# Tuning a helical minibinder against a Marinomonas TfoX domain

The target is a TfoX N-terminal domain-containing protein from an unclassified Marinomonas: MKYETALVERIRSLLDSDFEMQEKEMFGGYCFLLNRHMCIGVIGNSLLTRIGPDHYSKSLAQNYVKQFDYAGRPMADVVCVEAELIETNEELESWLEKGLSFVKSLPEKGAPSEKVA

The starting binder has 94 residues: SERERERKIRRLGERMLRELKEIIAKAKTKEEFERAMIRFKRRQLRRAEREGVEIMDVLDEFAYLTMQEEEEQGEDGEDEYDAAQMFLGMKFAQ

The target's site combines nonpolar and aromatic side chains (Met26, Phe27, Met38, Tyr70, Met75) with basic ones (Lys24, Arg36, Arg50, Arg73, Lys109). The binder meets it mainly with its second and third helices. All structures and outcomes here are computed, with no experiment behind them. Each round makes substitutions in the running best, initially the starting binder.

## The third helix and its neighbours

Round 1. How is a variant with tyrosine 64 to tryptophan and glutamate 70 to alanine predicted to fare against the running best?

Result: Far worse, with no reliable pose. In the running best, Tyr64 rests against target Arg36 and Glu70 forms a salt bridge with target Lys24. Alanine cannot keep that bridge, and the larger ring may fit poorly.

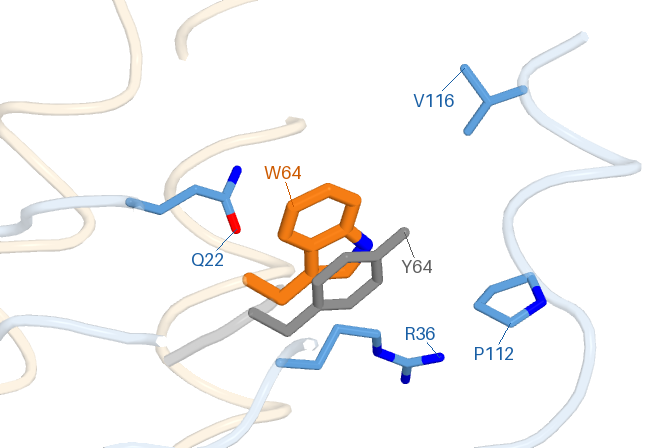
Tyrosine 64 to tryptophan, overlaid on the earlier pose near target Gln22 and Arg36, with the old side chain gray, the new one orange and target residues blue. Only one of the repeated predictions is pictured each time, with dashes for its possible hydrogen bonds; the discussion ignores those that don't recur across predictions.

Round 2. Do leucine 59 to tyrosine and alanine 63 to leucine increase predicted binding, decrease it or leave it unchanged?

Result: They decrease it, and the placement becomes uncertain. Leu59 normally packs against target Tyr70, and Ala63 against target Met26. Both replacements are larger, so crowding is a plausible cause.

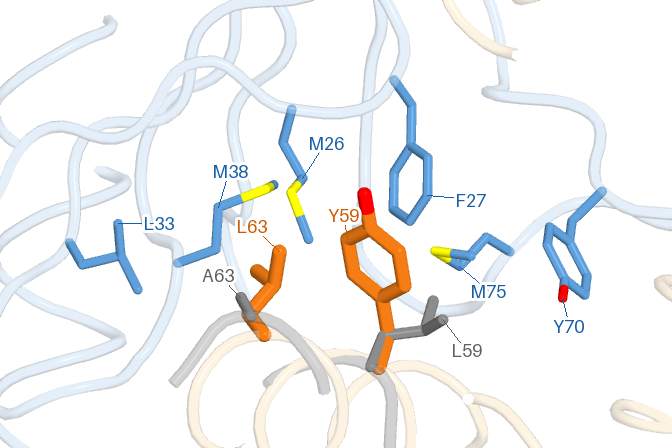
Leucine 59 to tyrosine and alanine 63 to leucine, with target Met26, Phe27, Met38 and Tyr70.

Round 3. Before leucine 45 to glutamine and methionine 67 to isoleucine go on an order sheet, are they expected to hurt binding?

Result: No, they are essentially neutral, and the running best stays. Gln45, in the second helix, keeps target Arg73 but gives up Tyr70 and Ala71. Ile67 keeps target Gln22 and Lys24 but loses Leu33. The lost packing appears dispensable.

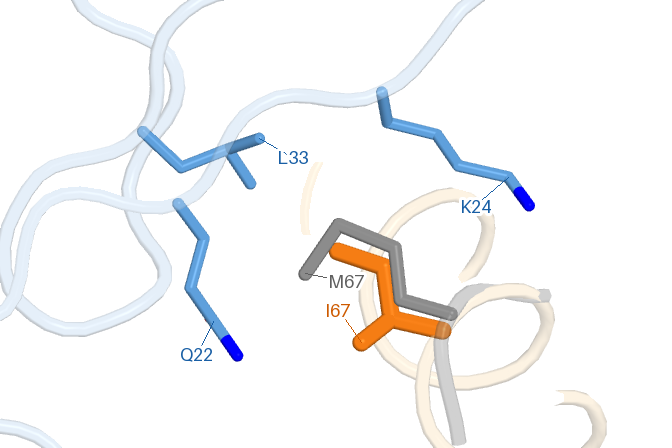
Methionine 67 to isoleucine, with target Gln22, Lys24 and Leu33.

Round 4. Would swapping leucine 20 to methionine and aspartate 60 to leucine be a predicted upgrade?

Result: No, a downgrade. Position 20 makes no stable contact either way. Asp60 hydrogen-bonds to target His37 and the Met38 backbone and pairs with Arg50, whereas Leu60 only leans on target Phe27. The pose shifts, and the binder's Glu61 loses its bridge to target Lys109. Removing the carboxylate is the likely cause.

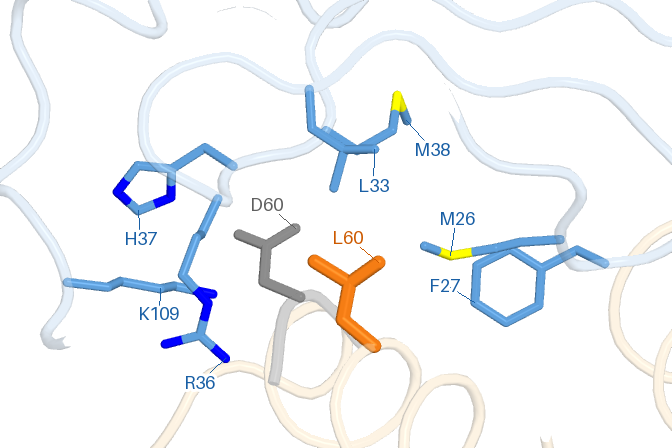
Aspartate 60 to leucine, with target Phe27, His37, Met38 and Lys109.

Round 5. Is predicted binding lost with leucine 20 to alanine, lysine 41 to arginine and leucine 88 to methionine?

Result: No, it is preserved, and the running best stays. Position 20 remains off the target, and Arg41 packs against target Tyr70 as lysine does. In a shifted pose, Met88 newly reaches target Met26, Phe27 and Gly28 from its loop, without a net benefit.

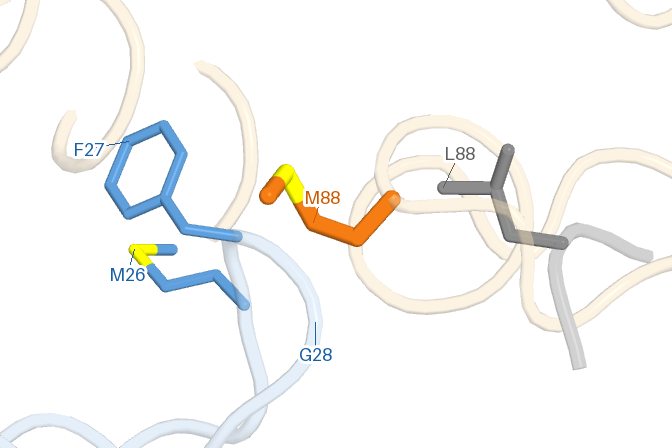
Leucine 88 to methionine, with the old binder overlaid on the new pose beside target Met26, Phe27 and Gly28.

Round 6. What do glutamate 6 to tyrosine and tyrosine 64 to lysine do to predicted affinity?

Result: They lower it sharply, leaving no dependable pose. Glu6, in the first helix, only grazes target Gly110. Lysine at 64 would replace a ring lying against target Arg36 with a like charge, making it the stronger suspect.

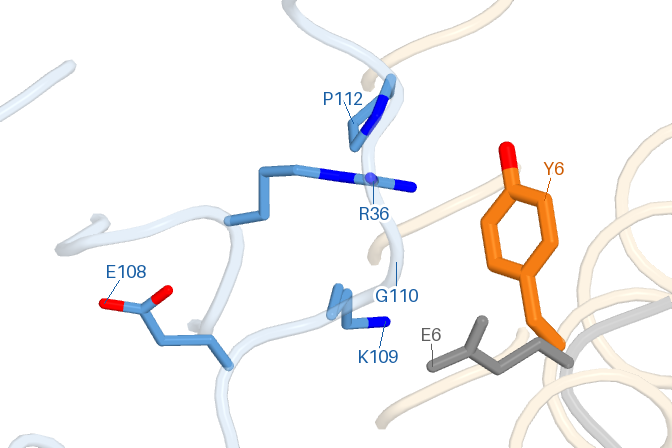
Glutamate 6 to tyrosine, overlaid on the earlier pose near target Lys109, Gly110 and Pro112.

Round 7. How do methionine 56 to serine and tyrosine 64 to glutamate compare with the running best in the prediction?

Result: They fare far worse, and no convincing complex forms. Serine is too short to replace Met56's packing against target Met38, Arg50 and Met75. Glutamate might suit target Arg36 by charge, but it lacks Tyr64's flat ring. Either loss could matter.

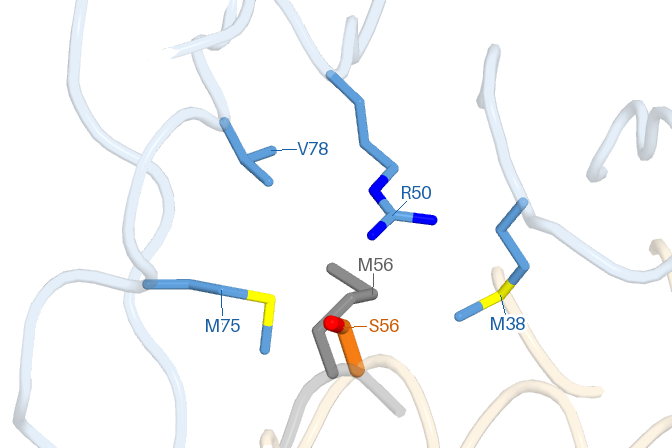
Methionine 56 to serine, overlaid on the earlier pose with target Met38, Arg50, Met75 and Val78.

## Around target Phe27 and Tyr70

Round 8. Is computed binding increased, decreased or unchanged by isoleucine 55 to tryptophan, leucine 59 to lysine and glutamate 71 to phenylalanine?

Result: Greatly decreased, with no settled pose. Ile55 and Leu59 both pack against target Tyr70, while Glu71 has no lasting contact. Adding bulk and charge beside that ring probably disrupts the fit.

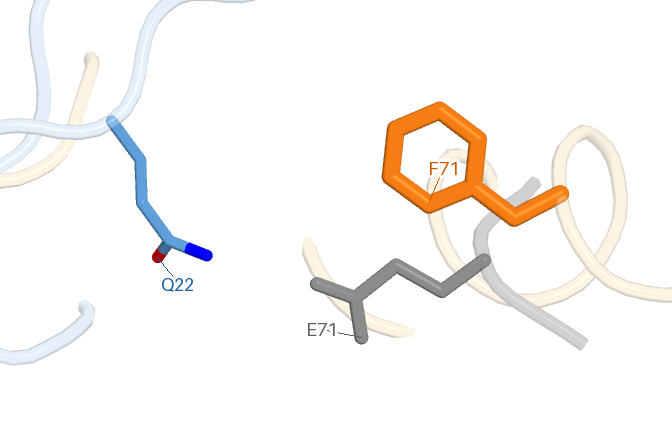
Glutamate 71 to phenylalanine, overlaid on the earlier pose near target Gln22.

Round 9. Are glutamate 6 to glutamine and lysine 91 to phenylalanine expected to hurt binding?

Result: No, they help, and this variant becomes the running best. Gln6 gives up a faint touch on target Gly110. Lys91 has no stable partner, but Phe91 reaches from its loop to target Phe27 and Tyr70, an aromatic match that plausibly explains the gain. The binder also adds a backbone hydrogen bond from Lys41 to target Tyr70, packing from Tyr64 to target Lys109, and a bridge from Glu71 to target Arg36.

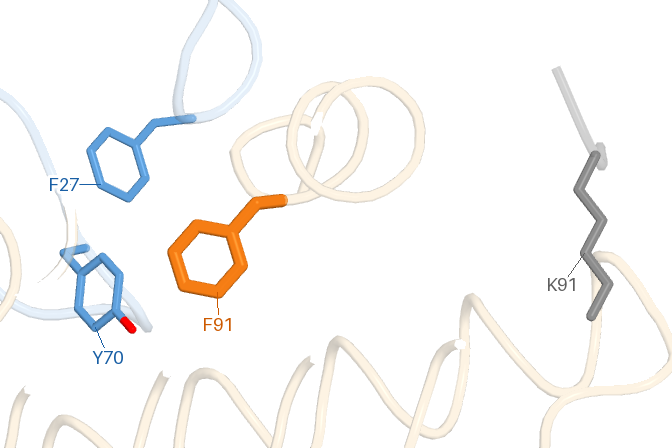
Lysine 91 to phenylalanine, with the old binder overlaid on the new pose beside target Phe27 and Tyr70.

Round 10. Suppose the binder takes isoleucine 55 to leucine, methionine 56 to glutamine and alanine 63 to arginine. Is that a modelled upgrade?

Result: No, a large downgrade, without a trustworthy pose. The change at 55, beside target Tyr70, is conservative. Glutamine, however, brings polarity where Met56 lies against target Met38, Arg50, Met75 and Val78. Arginine brings bulk and charge where Ala63 meets target Met26 and Met38.

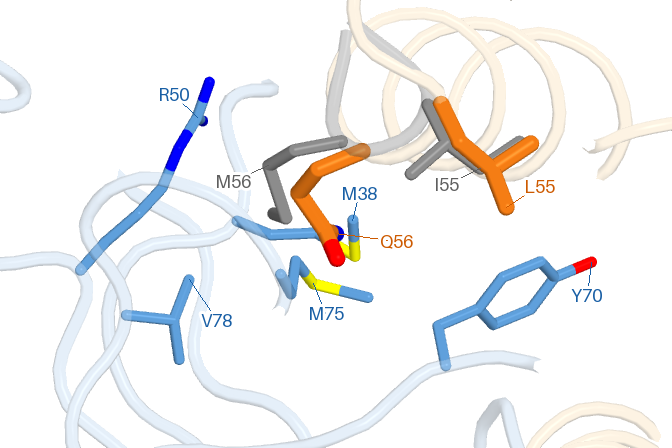
Isoleucine 55 to leucine and methionine 56 to glutamine, overlaid on the earlier pose with target Met38, Arg50, Tyr70 and Met75.

## The basic rim and nearby packing

Round 11. Is predicted binding lost with glutamate 49 to lysine and glutamate 61 to lysine?

Result: Yes, it declines steeply, and the pose is unresolved. Glu49 pairs with target Arg73 and Glu61 with target Lys109. Reversing both charges presumably turns attraction into repulsion.

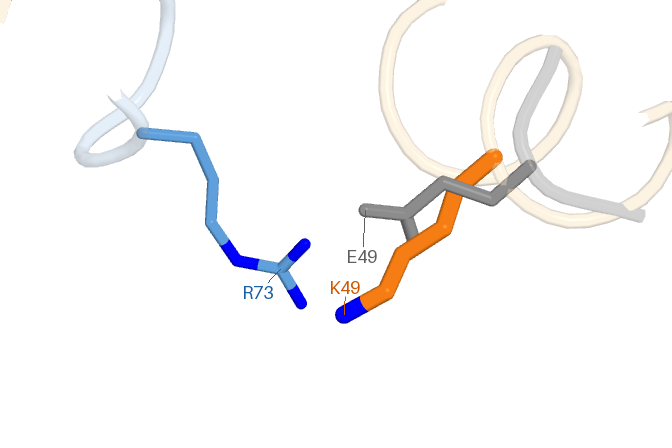
Glutamate 49 to lysine, overlaid on the earlier pose beside target Arg73.

Round 12. What happens to computed affinity with glutamate 31 to lysine and glutamate 61 to arginine?

Result: It drops greatly, again with no reliable placement. Glu31 makes no stable target contact, so suspicion falls on the positive charge replacing Glu61 opposite target Lys109.

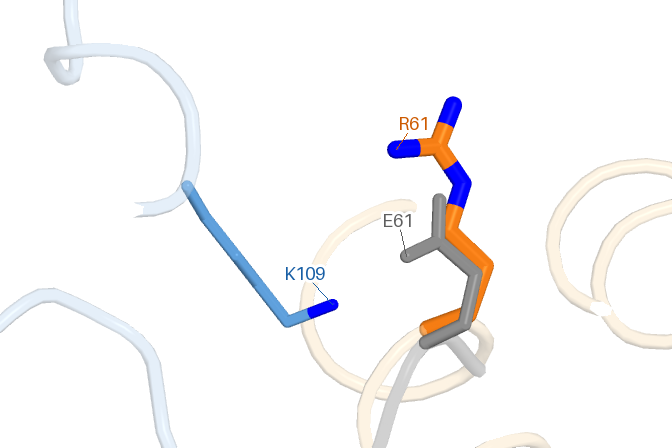
Glutamate 61 to arginine, overlaid on the earlier pose beside target Lys109.

Round 13. How is a variant with glutamate 54 to aspartate and phenylalanine 62 to tyrosine predicted to fare?

Result: Worse. Asp54 drops a marginal loop contact with target Ala76, and Tyr62 packs against target Phe27 as phenylalanine does. Binder Asp60 gains packing with target Lys109, but Tyr64 loses it, Ala63 leaves target Met38, and Lys41's hydrogen bond disappears. The added hydroxyl may disturb the fit, though the contacts give no direct cause.

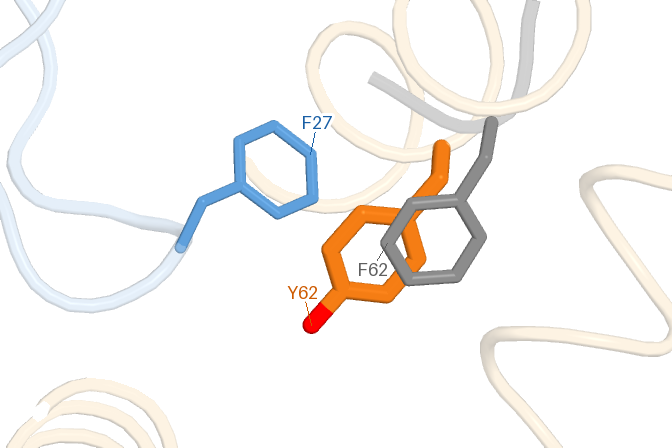
Phenylalanine 62 to tyrosine, beside target Phe27.

Round 14. Do isoleucine 55 to alanine and leucine 88 to methionine increase, decrease or preserve predicted binding?

Result: They leave it about unchanged, so the running best stays. Position 55 trades target Tyr70 for Met75, and Met88 packs against target Phe27, which leucine only brushes. Binder Arg42 gains a hydrogen bond to the target's Ala71 backbone while Lys41 loses its own. Gains and losses seem to cancel.

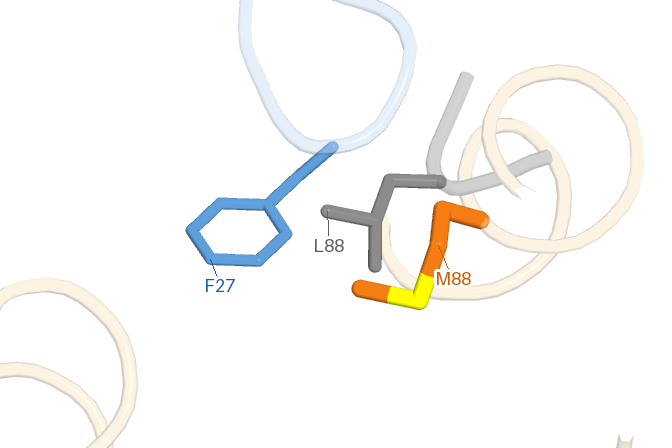
Leucine 88 to methionine, beside target Phe27.

Round 15. Would glutamate 49 to phenylalanine and glutamine 85 to leucine hurt binding in the model?

Result: Yes, it suffers badly, and no firm pose emerges. Phenylalanine cannot keep Glu49's bridge to target Arg73. Leucine's side chain cannot reproduce the hydrogen bond from Gln85, in the fourth helix, to the target's Glu25 backbone.

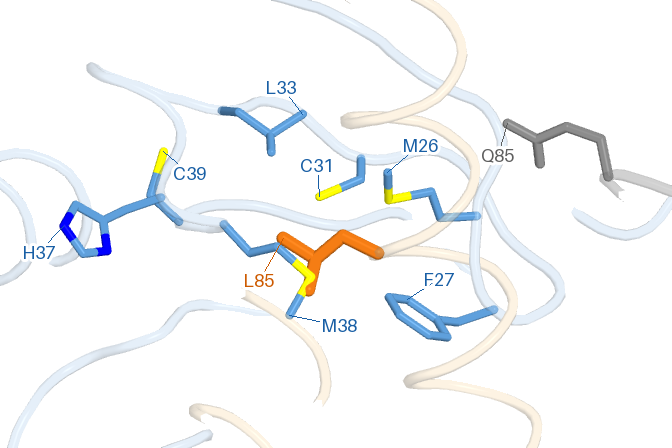
Glutamine 85 to leucine, overlaid on the earlier pose near target Met26, Phe27 and Leu33.

Round 16. Would glutamate 54 to asparagine and tyrosine 64 to tryptophan be a predicted upgrade?

Result: No, a downgrade. Position 54 merely exchanges a glancing contact with target Ala76 for one with Asp77. Trp64 keeps target Arg36 but loses Lys109, and binder Glu71 loses its bridge to Arg36. The decline is milder than in round 1, which could reflect keeping Glu70, although other positions differ too.

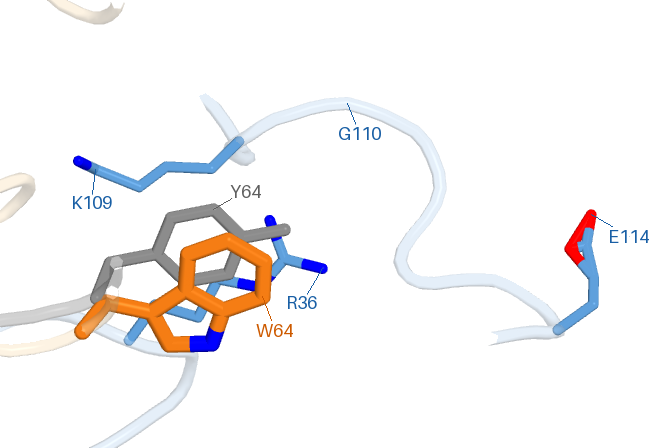
Tyrosine 64 to tryptophan, with target Arg36, Lys109 and Gly110.

## The centre of the site and its outskirts

Round 17. Is predicted binding lost with lysine 41 to histidine, aspartate 60 to glutamate and phenylalanine 87 to glutamate?

Result: No, there is a large gain, and this becomes the running best. His41 packs against and hydrogen-bonds to target Tyr70, as Lys41 does, and adds target Phe27. Glu60 keeps aspartate's bonds to target His37, Met38 and Arg50 and also bridges to Lys109, which binder Glu61 relinquishes. Position 87 has no stable contact before or after. The pose shifts, bringing binder Met16 and Phe40 onto target Phe27. The new ring and longer acid may both contribute, but neither is tested alone.

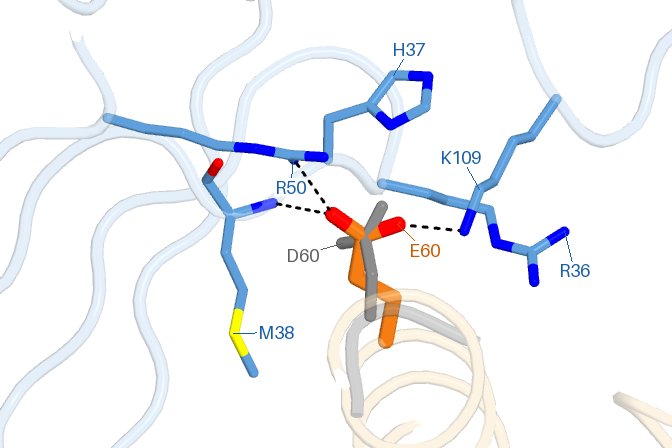
Aspartate 60 to glutamate, with target His37, Met38, Arg50 and Lys109.

Round 18. What do glutamate 14 to arginine and leucine 88 to aspartate do to predicted affinity?

Result: They raise it, and the variant becomes the running best. Position 14, in the first helix, stays clear of the target, and position 88 goes from no stable contact to grazing target Met1. Binder Thr66 gains a hydrogen bond to target Lys24. The substituted residues' own contacts do not explain the gain.

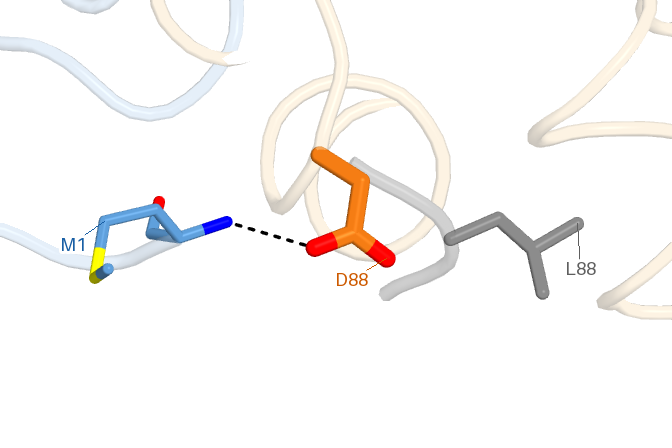
Leucine 88 to aspartate, with the old binder overlaid on the new pose near target Met1.

## What this target wants

The best design overall carries the substitutions of rounds 9, 17 and 18, and its confidently modelled interface is predicted to be far better than the starting one: SERERQRKIRRLGRRMLRELKEIIAKAKTKEEFERAMIRFHRRQLRRAEREGVEIMDVLEEFAYLTMQEEEEQGEDGEDEYDAAQMEDGMFFAQ

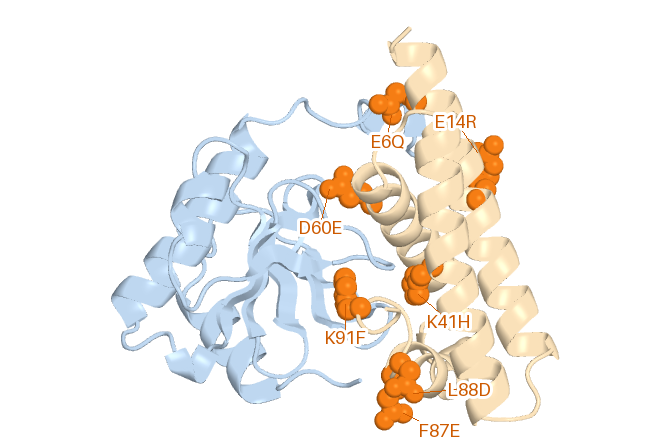
The whole final complex, with the target pale blue, the binder pale orange and side chains that differ from the start as orange spheres.

The predictions favor nonpolar and aromatic cover for the target's Phe27 and Tyr70. Binder Met16, Leu20, Met37, Phe40 and Phe62 surround Phe27, binder Leu45, Ile55 and Leu59 meet Tyr70, and binder His41 touches both. Binder Phe91 ends up against target Ile43 instead, alongside Phe92. Along the third helix, the models favor methionine at 56, a moderate nonpolar side chain at 59, a small one at 63 and tyrosine at 64.

They also favor acids facing the target's basic residues. Binder Glu60 is central, bonding to target His37, the Met38 backbone, Arg50 and Lys109. Around it, binder Glu49, Glu61 and Glu70 pair with target Arg73, Arg36 and Lys24, respectively.

Because substitutions always come in groups, the cautions are inferences. The predictions argue against positive charge at binder positions 49 and 61, removing the acid at 60, polar replacements for Met56, extra bulk at 59 or 63, and replacing Tyr64.